Nanobody designs against a DUF2019 domain-containing protein

The target was a DUF2019 domain-containing protein from Hyphomicrobiales.

Target sequence: MTKRTRYQDAATSELVALFETITTEQCDASWCWQASRYNRLFGQMVAICDELKSRAGDQRLALLPLLQSENVQVRLMAAIQLLALAPDQARSALESVVASGYMPQVADARGMLRALDEGTYVSQ

Starting nanobody, numbered sequentially along the chain: EVQLVESGGGLVQPGGSLRLSCAASGRTSSIANMAWFRQAPGQEREFVAGISLSFGVILYADSVRGRFTNSRDNSKNTLYLQMNSLRAEDTAVYYCAAHNINYFSYLTLVDPYDYWGQGTLVTVSS

A model of the two together, with the target as the first chain:
């Protein structure tokens, strides 16, 4: 709860930078088979995104530049958060993750694309 | 520690319906994926349907798509499997499973699941 309270005080640009840092660390954790670390970082990412979503205009839109990140996990997590807001750009980013070949991220992106194609994605 | 208890299995005629329930208790707030698997005699467990709670996604095995509906109530402590248009090949013990790893790709794989129910038998026969 304290981390969510901290996020309320941060500017949107600061939250976007923190999102990028956290998801970059998720990438390393996923490649090093560090499930506990990955899960803690995932929780922090969700809290940042919940705060951005609560701000006027749904400020998750500020994550759009991260769809072009050189880091595959950053692109993946940003794309998922942007599916409801910028579905075409988010889908293109998911396709780029599939093309990357990084196996944990490829599998996650393929699963999400399958869910979108089958209409089983539950919008957030 | 998470405990999973399945219910709702039984004997049904081809074309019939059943609704399975999986009640989760214990440290349920950490659960990332929940899924139904099934095992027919002499076969390995196979994925049936699953929910990624972290990604908000529901997936189905091709063999059940269109006939089965996976859902979860608002408490997120009970997973349901509505099984319609049942066929003889759906006969199996159905298992509920859960794990706490936030990888979407683990939704369909048996090995990552740490918590399993004891199973509920579904028999489809005339």
């Amino acid at each position: 709860m304290t981390k969510r309270t901290r996020y309320q005080d941060a500017a949107t640009s600061e939250l976007v930078a923190l999102f990028e840092t956290i998801t970059t660390e998720q990438c390393d954790a996923s490649w090093c088979w560090q499930a506990s670390r990955y899960n803690r970082l995932f929780g922090q990412m969700v809290a940042i995104c919940d705060e951005l979503k609560s701000r006027a205009g749904d400020q998750r839109l500020a994550l759009l530049p991260l769809l072009q990140s050189e880091n595959v996990q950053v692109r993946l997590m940003a794309a998922i958060q942007l599916l409801a807001l910028a579905p075409d750009q988010a889908r293109s980013a998911l396709e780029s993750v599939v093309a990357s070949g990084y196996m944990p991220q490829v599998a996650d992106a393929r699963g999400m694309l399958r869910a979108l194609d089958e209409g089983t994605y539950v919008s957030q | 520690e998470v405990q999973l208890v399945e219910s709702g299995g039984g004997l049904v005629q081809p074309g019939g319906s059943l609704r399975l329930s999986c009640a989760a208790s214990g440290r349920t707030s950490s659960i990332a994926n929940m899924a139904w698997f099934r095992q027919a005699p002499g076969q390995e467990r196979e994925f049936v349907a699953g929910i990624s709670l972290s990604f908000g996604v529901i997936l189905y095995a091709d063999s059940v798509r269109g006939r089965f509906t996976n859902s979860r109530d608002n408490s997120k402590n009970t997973l349901y499997l509505q099984m319609n248009s049942l066929r003889a090949e759906d006969t199996a013990v159905y298992y509920c499973a859960a794990h706490n790893i936030n990888y979407f790709s683990y939704l369909t794989l048996v090995d990552p699941y740490d918590y399993w129910g004891q199973g509920t038998l579904v028999t489809v026969s005339s």

Every structure and binding outcome described here was computed rather than measured.

The first design, Tyr103Phe/Phe104Leu in CDR3, was predicted to perform far better than the starting nanobody, which could not be placed reliably on the target. Phe103 lay against target Ser30, Tyr38 and Pro104. Leu104 fitted against target Asp108, Gly111 and Met112, and its backbone hydrogen-bonded to Asp108. A helix glycine leaves a shallow hollow that may suit leucine, but neither swap was tested alone. This became the working design.

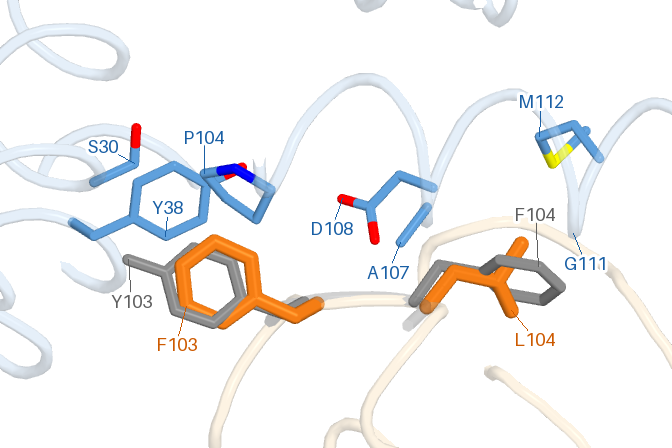
Tyr103Phe/Phe104Leu, with old side chains in gray, new ones in orange, and target residues including Tyr38, Pro104, Asp108 and Met112 in blue. In every panel, a dashed line is a polar contact in that particular model; some don't hold up in repeat predictions, and the text doesn't count them.

With Asn102Ser/Phe103His in CDR3, predicted engagement of the target waned sharply, and the swaps were dropped. Asn102 had hydrogen-bonded to target Asn39 through both backbone and side chain while touching target Phe42. The variant had no dependable modelled position. Serine may have been too short to reach Asn39, and histidine too polar for the patch that Phe103 had covered.

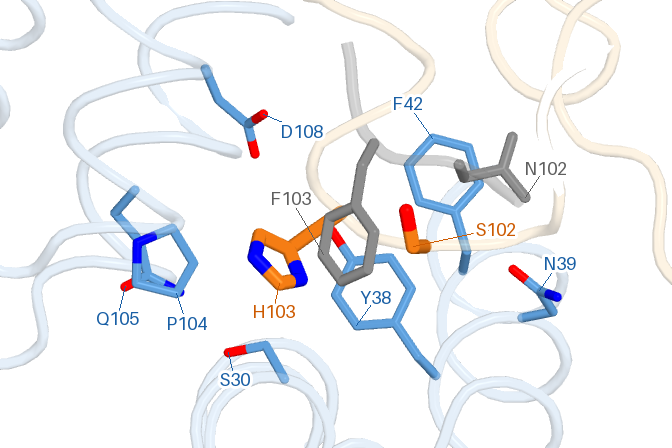
Asn102Ser/Phe103His near target Tyr38, Asn39, Phe42 and Pro104.

Set against the working design, Ile58Met/Asn102Tyr was inferior in predicted binding and was not kept. In CDR2, Met58 preserved the backbone hydrogen bonds that isoleucine had made to target Thr120. Tyr102 leaned on target Tyr38, Asn39 and Phe42 but lacked the side-chain bond to Asn39. Binder Tyr106 gained contact with target Trp33, while binder Gly56 lost its backbone bond to target Val122. The added packing apparently did not repay the lost bonds.

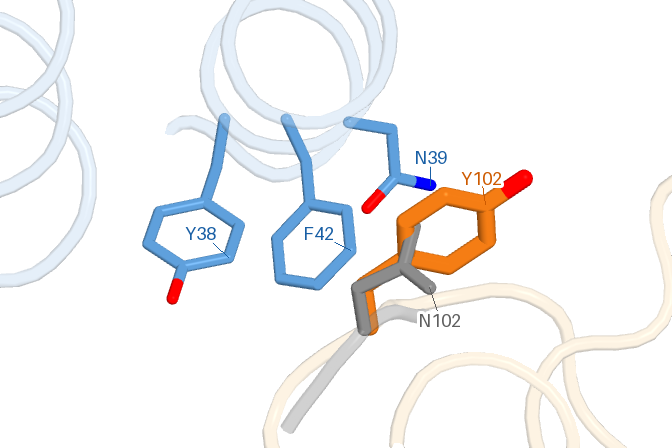
Asn102Tyr beside target Tyr38, Asn39 and Phe42.

Gly56Tyr in CDR2 performed better than the working design in the prediction. The backbone bond to target Val122 remained, and the new ring reached target Tyr121 and Gln124, covering surface that glycine could not. Neighbouring binder Phe55 also gained contact with target Asp108. Extra packing around an intact backbone bond was the likely benefit, and Tyr56 was carried forward.

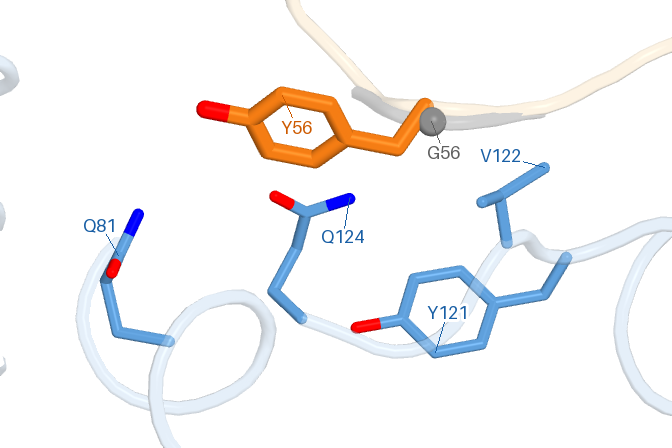
Gly56Tyr with target Gln81, Tyr121, Val122 and Gln124.

With Tyr56Gly/Phe103Met, modelled engagement persisted about unchanged. Gly56 kept the backbone bond but gave up the ring's contacts, and binder Phe55 and Leu59 lost touch with target Asp108 and Ala115, respectively. Met103 met target Tyr38 and Pro104, though not Ser30. These losses did not explain the tie. Since tyrosine had outperformed glycine at 56, the flexible, nonpolar methionine may have compensated. The working design retained Tyr56 and Phe103.

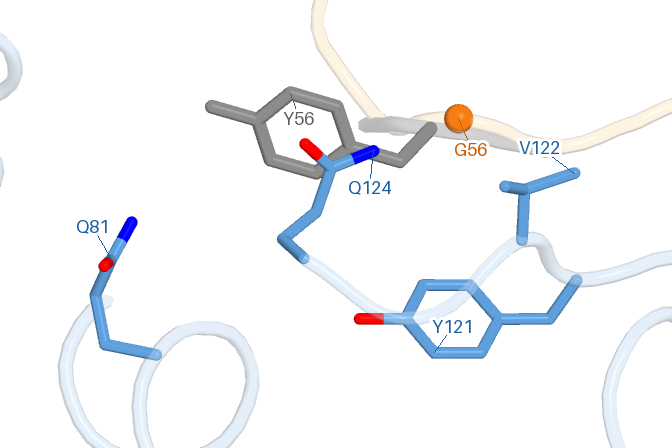
Tyr56Gly with target Gln81, Tyr121, Val122 and Gln124.

The predicted binding of Tyr56Val was far inferior to that of the working design, so tyrosine stayed. Valine kept the backbone bond and touched target Val122 and Gln124, but missed Tyr121, and binder Phe55 again lost target Asp108. Glycine had lacked those contacts too, so valine's branching close to the backbone may have carried a cost of its own.

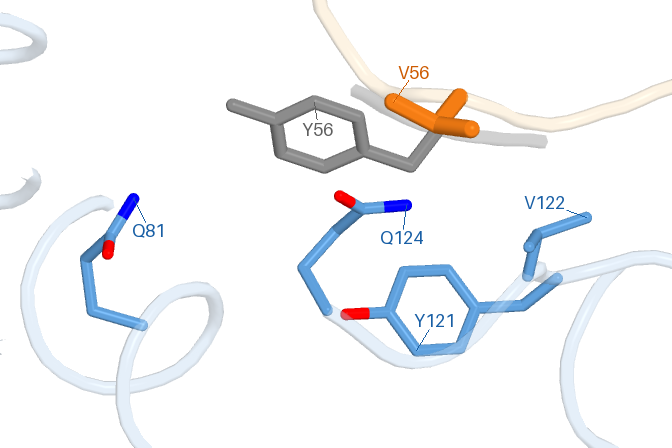
Tyr56Val with target Gln81, Tyr121, Val122 and Gln124.

Val57Ala/Leu59Lys in CDR2 was predicted to perform far worse than the working design and was discarded. Val57 had nestled among target Met112, Ala115 and Tyr121, and Leu59 had rested on target Arg114 and Ala115. No reliable complex emerged for the variant. Alanine probably underfilled a nonpolar patch, and lysine may have brought a positive charge too near Arg114.

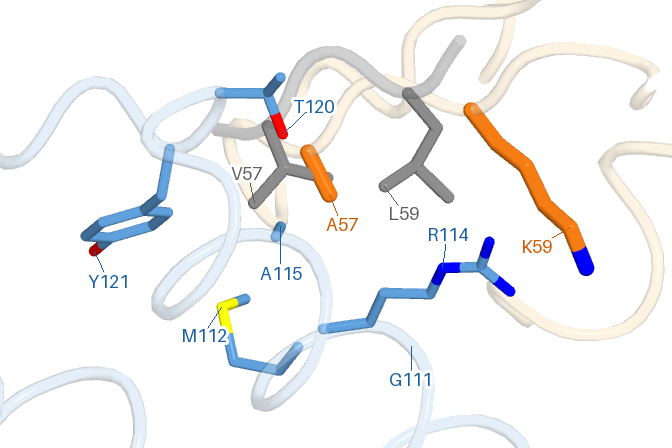
Val57Ala/Leu59Lys near target Met112, Arg114, Ala115 and Tyr121.

Computed engagement fell steeply with Phe55Gly in CDR2, which was not adopted. The ring had contacted target Phe42, Met77, Ile80, Asp108 and Met112, a largely hydrophobic cluster, whereas glycine made no lasting contact. The binder shifted: its Tyr56 left target Val122 and Gln124 for Phe42 and Met45, its Ser54 lost target Phe42, and its Leu53 met target Asn39. This suggested that Phe55 anchored the loop.

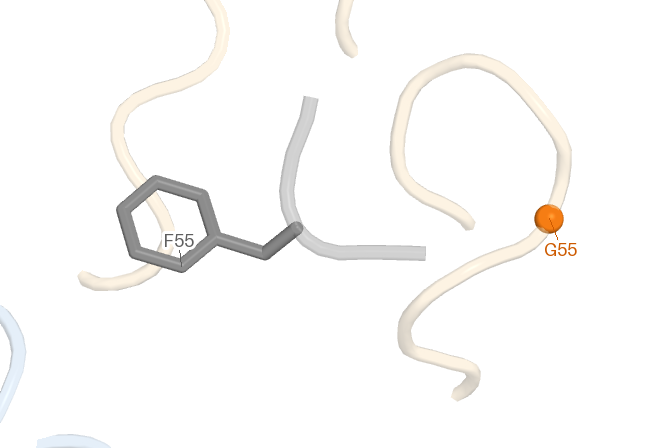
Phe55Gly, with the old binder laid onto the new pose and no target residue near enough to draw.

Compared with the working design, Phe55Ser/Asn100Lys was far inferior in predicted binding and was set aside. In CDR3, Lys100 kept the backbone bond that asparagine had made to target Asn39, but Ser55 found no stable partner and the binder moved again. Its Ser54 went from target Phe42 to Val46, and its Tyr56 traded target Val122 and Gln124 for Phe42 and a hydrogen bond to Gln81. The resemblance to Phe55Gly pointed to the missing ring, although a cost from lysine could not be excluded.

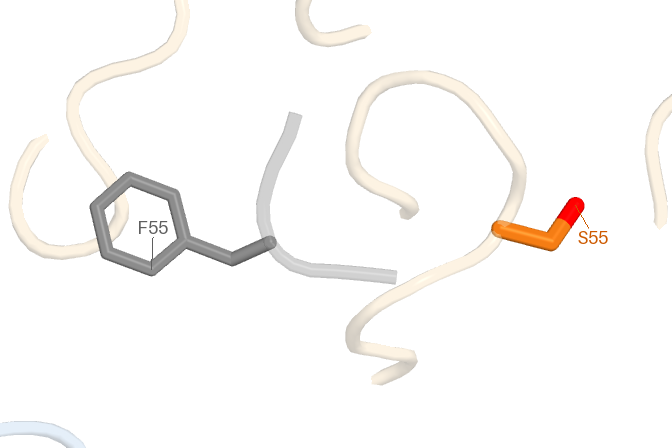
Phe55Ser, with the old binder laid onto the new pose and no target residue near enough to draw.

Phe103Ala/Leu104Gln performed far worse than the working design in the model and was dropped. The variant could not be placed with confidence. Alanine removed the ring that had covered target Ser30, Tyr38 and Pro104, and glutamine put a polar amide where leucine had met target Gly111 and Met112. Either loss of nonpolar surface could have unseated CDR3.

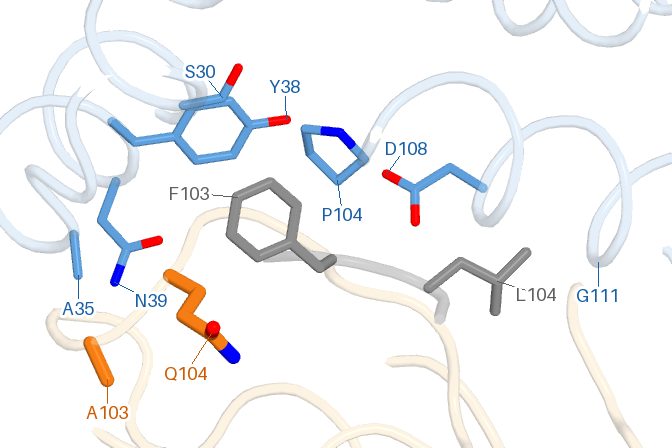
Phe103Ala/Leu104Gln laid onto the earlier design's pose, near target Tyr38, Pro104, Asp108 and Gly111.

With Ile58Phe/Ile101Leu, predicted engagement intensified. Phe58 kept the backbone bonds to target Thr120 and added side-chain contact with target Val122, while binder framework residue Tyr60 settled against Thr120. In CDR3, Leu101 only grazed target Ala35 and Asn39, as isoleucine had. The contacts made Phe58 the likelier contributor, but no variant isolated it. Both swaps entered the working design.

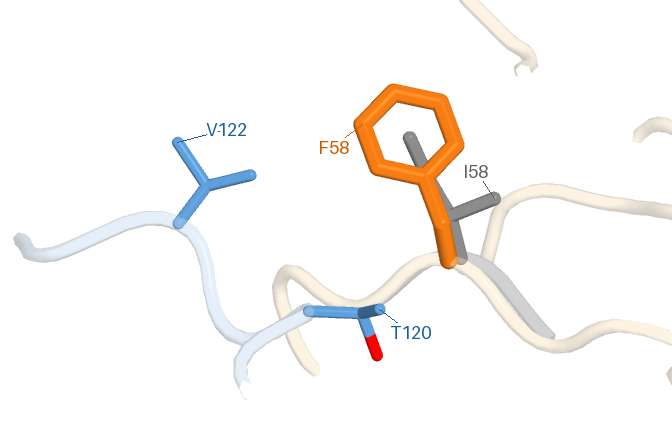
Ile58Phe beside target Thr120 and Val122.

Set against this new working design, Phe58Leu/Leu59Gly was far inferior in expected binding and was not kept. Phe58 had touched target Val122 and Leu59 had covered target Ala115, but the variant had no trustworthy placement. Besides shrinking both side chains, the pair introduced a flexible glycine that may have loosened the backbone pairing with target Thr120.

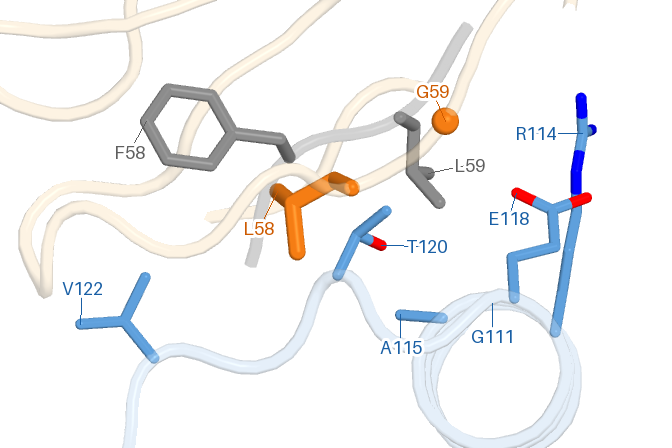
Phe58Leu/Leu59Gly laid onto the earlier design's pose, near target Arg114, Ala115, Thr120 and Val122.

Leu101Phe/Asn102Leu was predicted to perform far worse than the working design, which stood unchanged. Phe101 made fuller contact, with target Ala35 and Tyr38, and Leu102 lay against target Tyr38, Asn39 and Phe42. Leucine kept the backbone bond to Asn39 but could not supply the side-chain one, a plausible cause of the decline. In CDR2, Tyr56 exchanged a contact with target Ile80 for one with Val122, and Leu59 lost target Ala115.

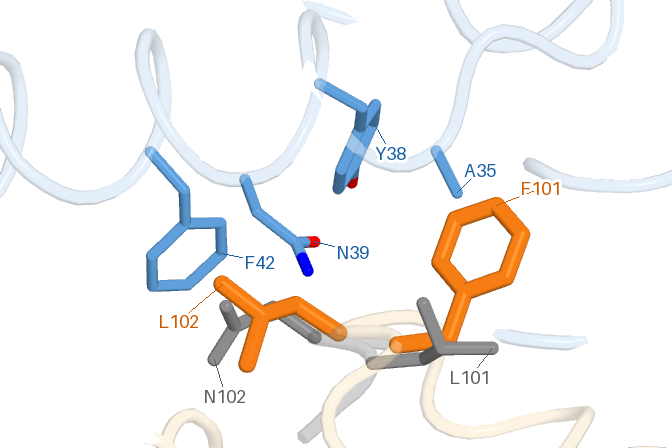
Leu101Phe/Asn102Leu with target Ala35, Tyr38, Asn39 and Phe42.

Modelled engagement waned greatly with Asn100Ser/Asn102Ser, and both asparagines were retained. The serines preserved the backbone bonds to target Asn39, and Ser102 still touched target Phe42. The evident loss was the side-chain bond from position 102 to Asn39, which suggested that a polar group was not enough without the amide's reach and geometry. Ser100 may also have contributed.

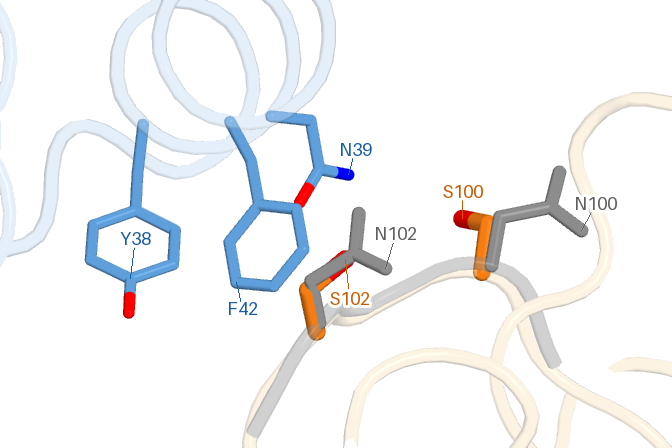
Asn100Ser/Asn102Ser with target Tyr38, Asn39 and Phe42.

The predicted binding of Asn102Val was far inferior to that of the working design, and the swap was discarded. Valine contacted target Tyr38, Asn39 and Phe42 and kept the backbone bond, but the side-chain bond to Asn39 disappeared. Binder Tyr56 shifted its packing from target Ile80 to Val122, and binder Tyr60 lost target Thr120. This lone swap tied the decline to position 102 and supported the inference that packing could not replace the amide's hydrogen bond.

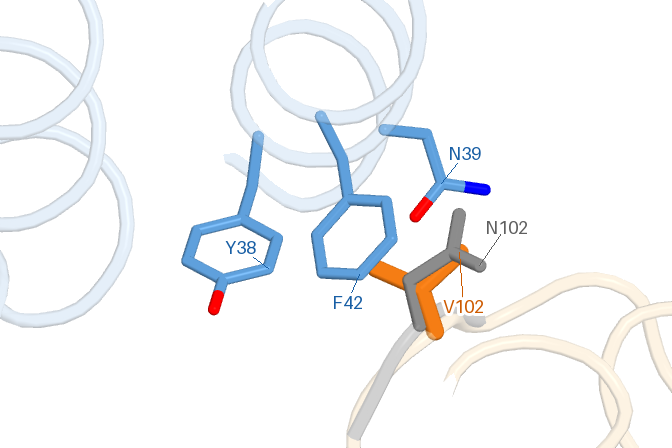
Asn102Val with target Tyr38, Asn39 and Phe42.

Phe103Tyr/Ser105Asn in CDR3 performed worse than the working design in the prediction and was not adopted. Tyr103 still met target Ser30, Tyr38 and Pro104 but lacked the contact with Asp108 that Phe103 made in this background. Asn105 kept serine's contact with target Ala107 and its backbone bond to Asp108, but lost the side-chain bond to that carboxylate. A short hydroxyl may have fitted there better, although either swap could have been responsible.

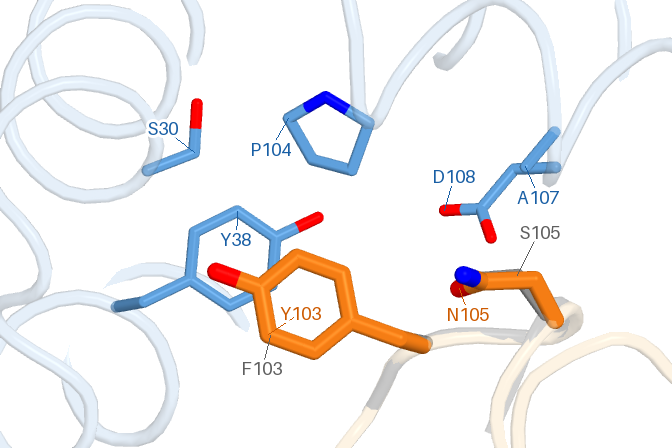
Phe103Tyr/Ser105Asn with target Ser30, Tyr38, Pro104, Ala107 and Asp108.

The best design overall carried Gly56Tyr/Ile58Phe/Ile101Leu/Tyr103Phe/Phe104Leu. It was predicted to bind far better than the starting nanobody, and its interface was modelled with confidence.

Final sequence: EVQLVESGGGLVQPGGSLRLSCAASGRTSSIANMAWFRQAPGQEREFVAGISLSFYVFLYADSVRGRFTNSRDNSKNTLYLQMNSLRAEDTAVYYCAAHNLNFLSYLTLVDPYDYWGQGTLVTVSS

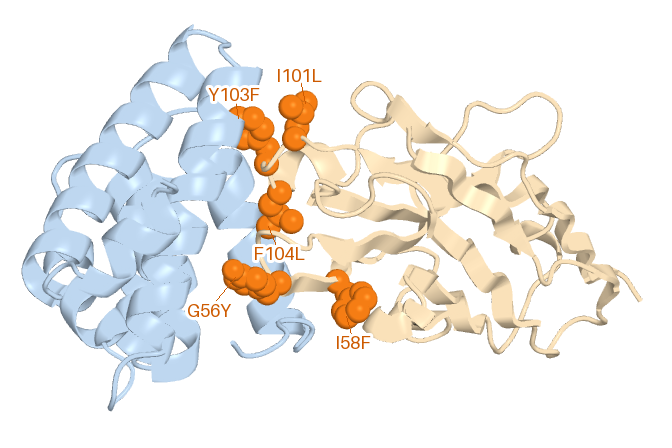
The whole final complex, with the target in pale blue, the binder in pale orange, and side chains that differ from the start as orange spheres.

The predictions favored a binder that gripped this target with both CDR2 and CDR3. In CDR2, they favored phenylalanine at 55 against target Met77, Ile80 and Met112, and tyrosine at 56 against target Tyr121 and Gln124, with the backbones of 56 and 58 paired to target Val122 and Thr120. Nonpolar Val57, Phe58 and Leu59 completed that face of the binder, though each was changed only alongside another residue. Nearby, framework Asp62 and Arg65 formed salt bridges with target Arg114 and Glu118, whose value went untested.

In CDR3, the predictions favored asparagine at 102 to hydrogen-bond with target Asn39, phenylalanine or perhaps methionine at 103 against target Tyr38 and Pro104, leucine at 104 over target Gly111 and Met112, and probably serine at 105 to bond with target Asp108. The changes to avoid were removing the ring at 55, placing valine at 56, and trading the amide at 102 for extra packing. Paired swaps also argued against small or polar replacements at the nonpolar positions 57, 59, 103 and 104.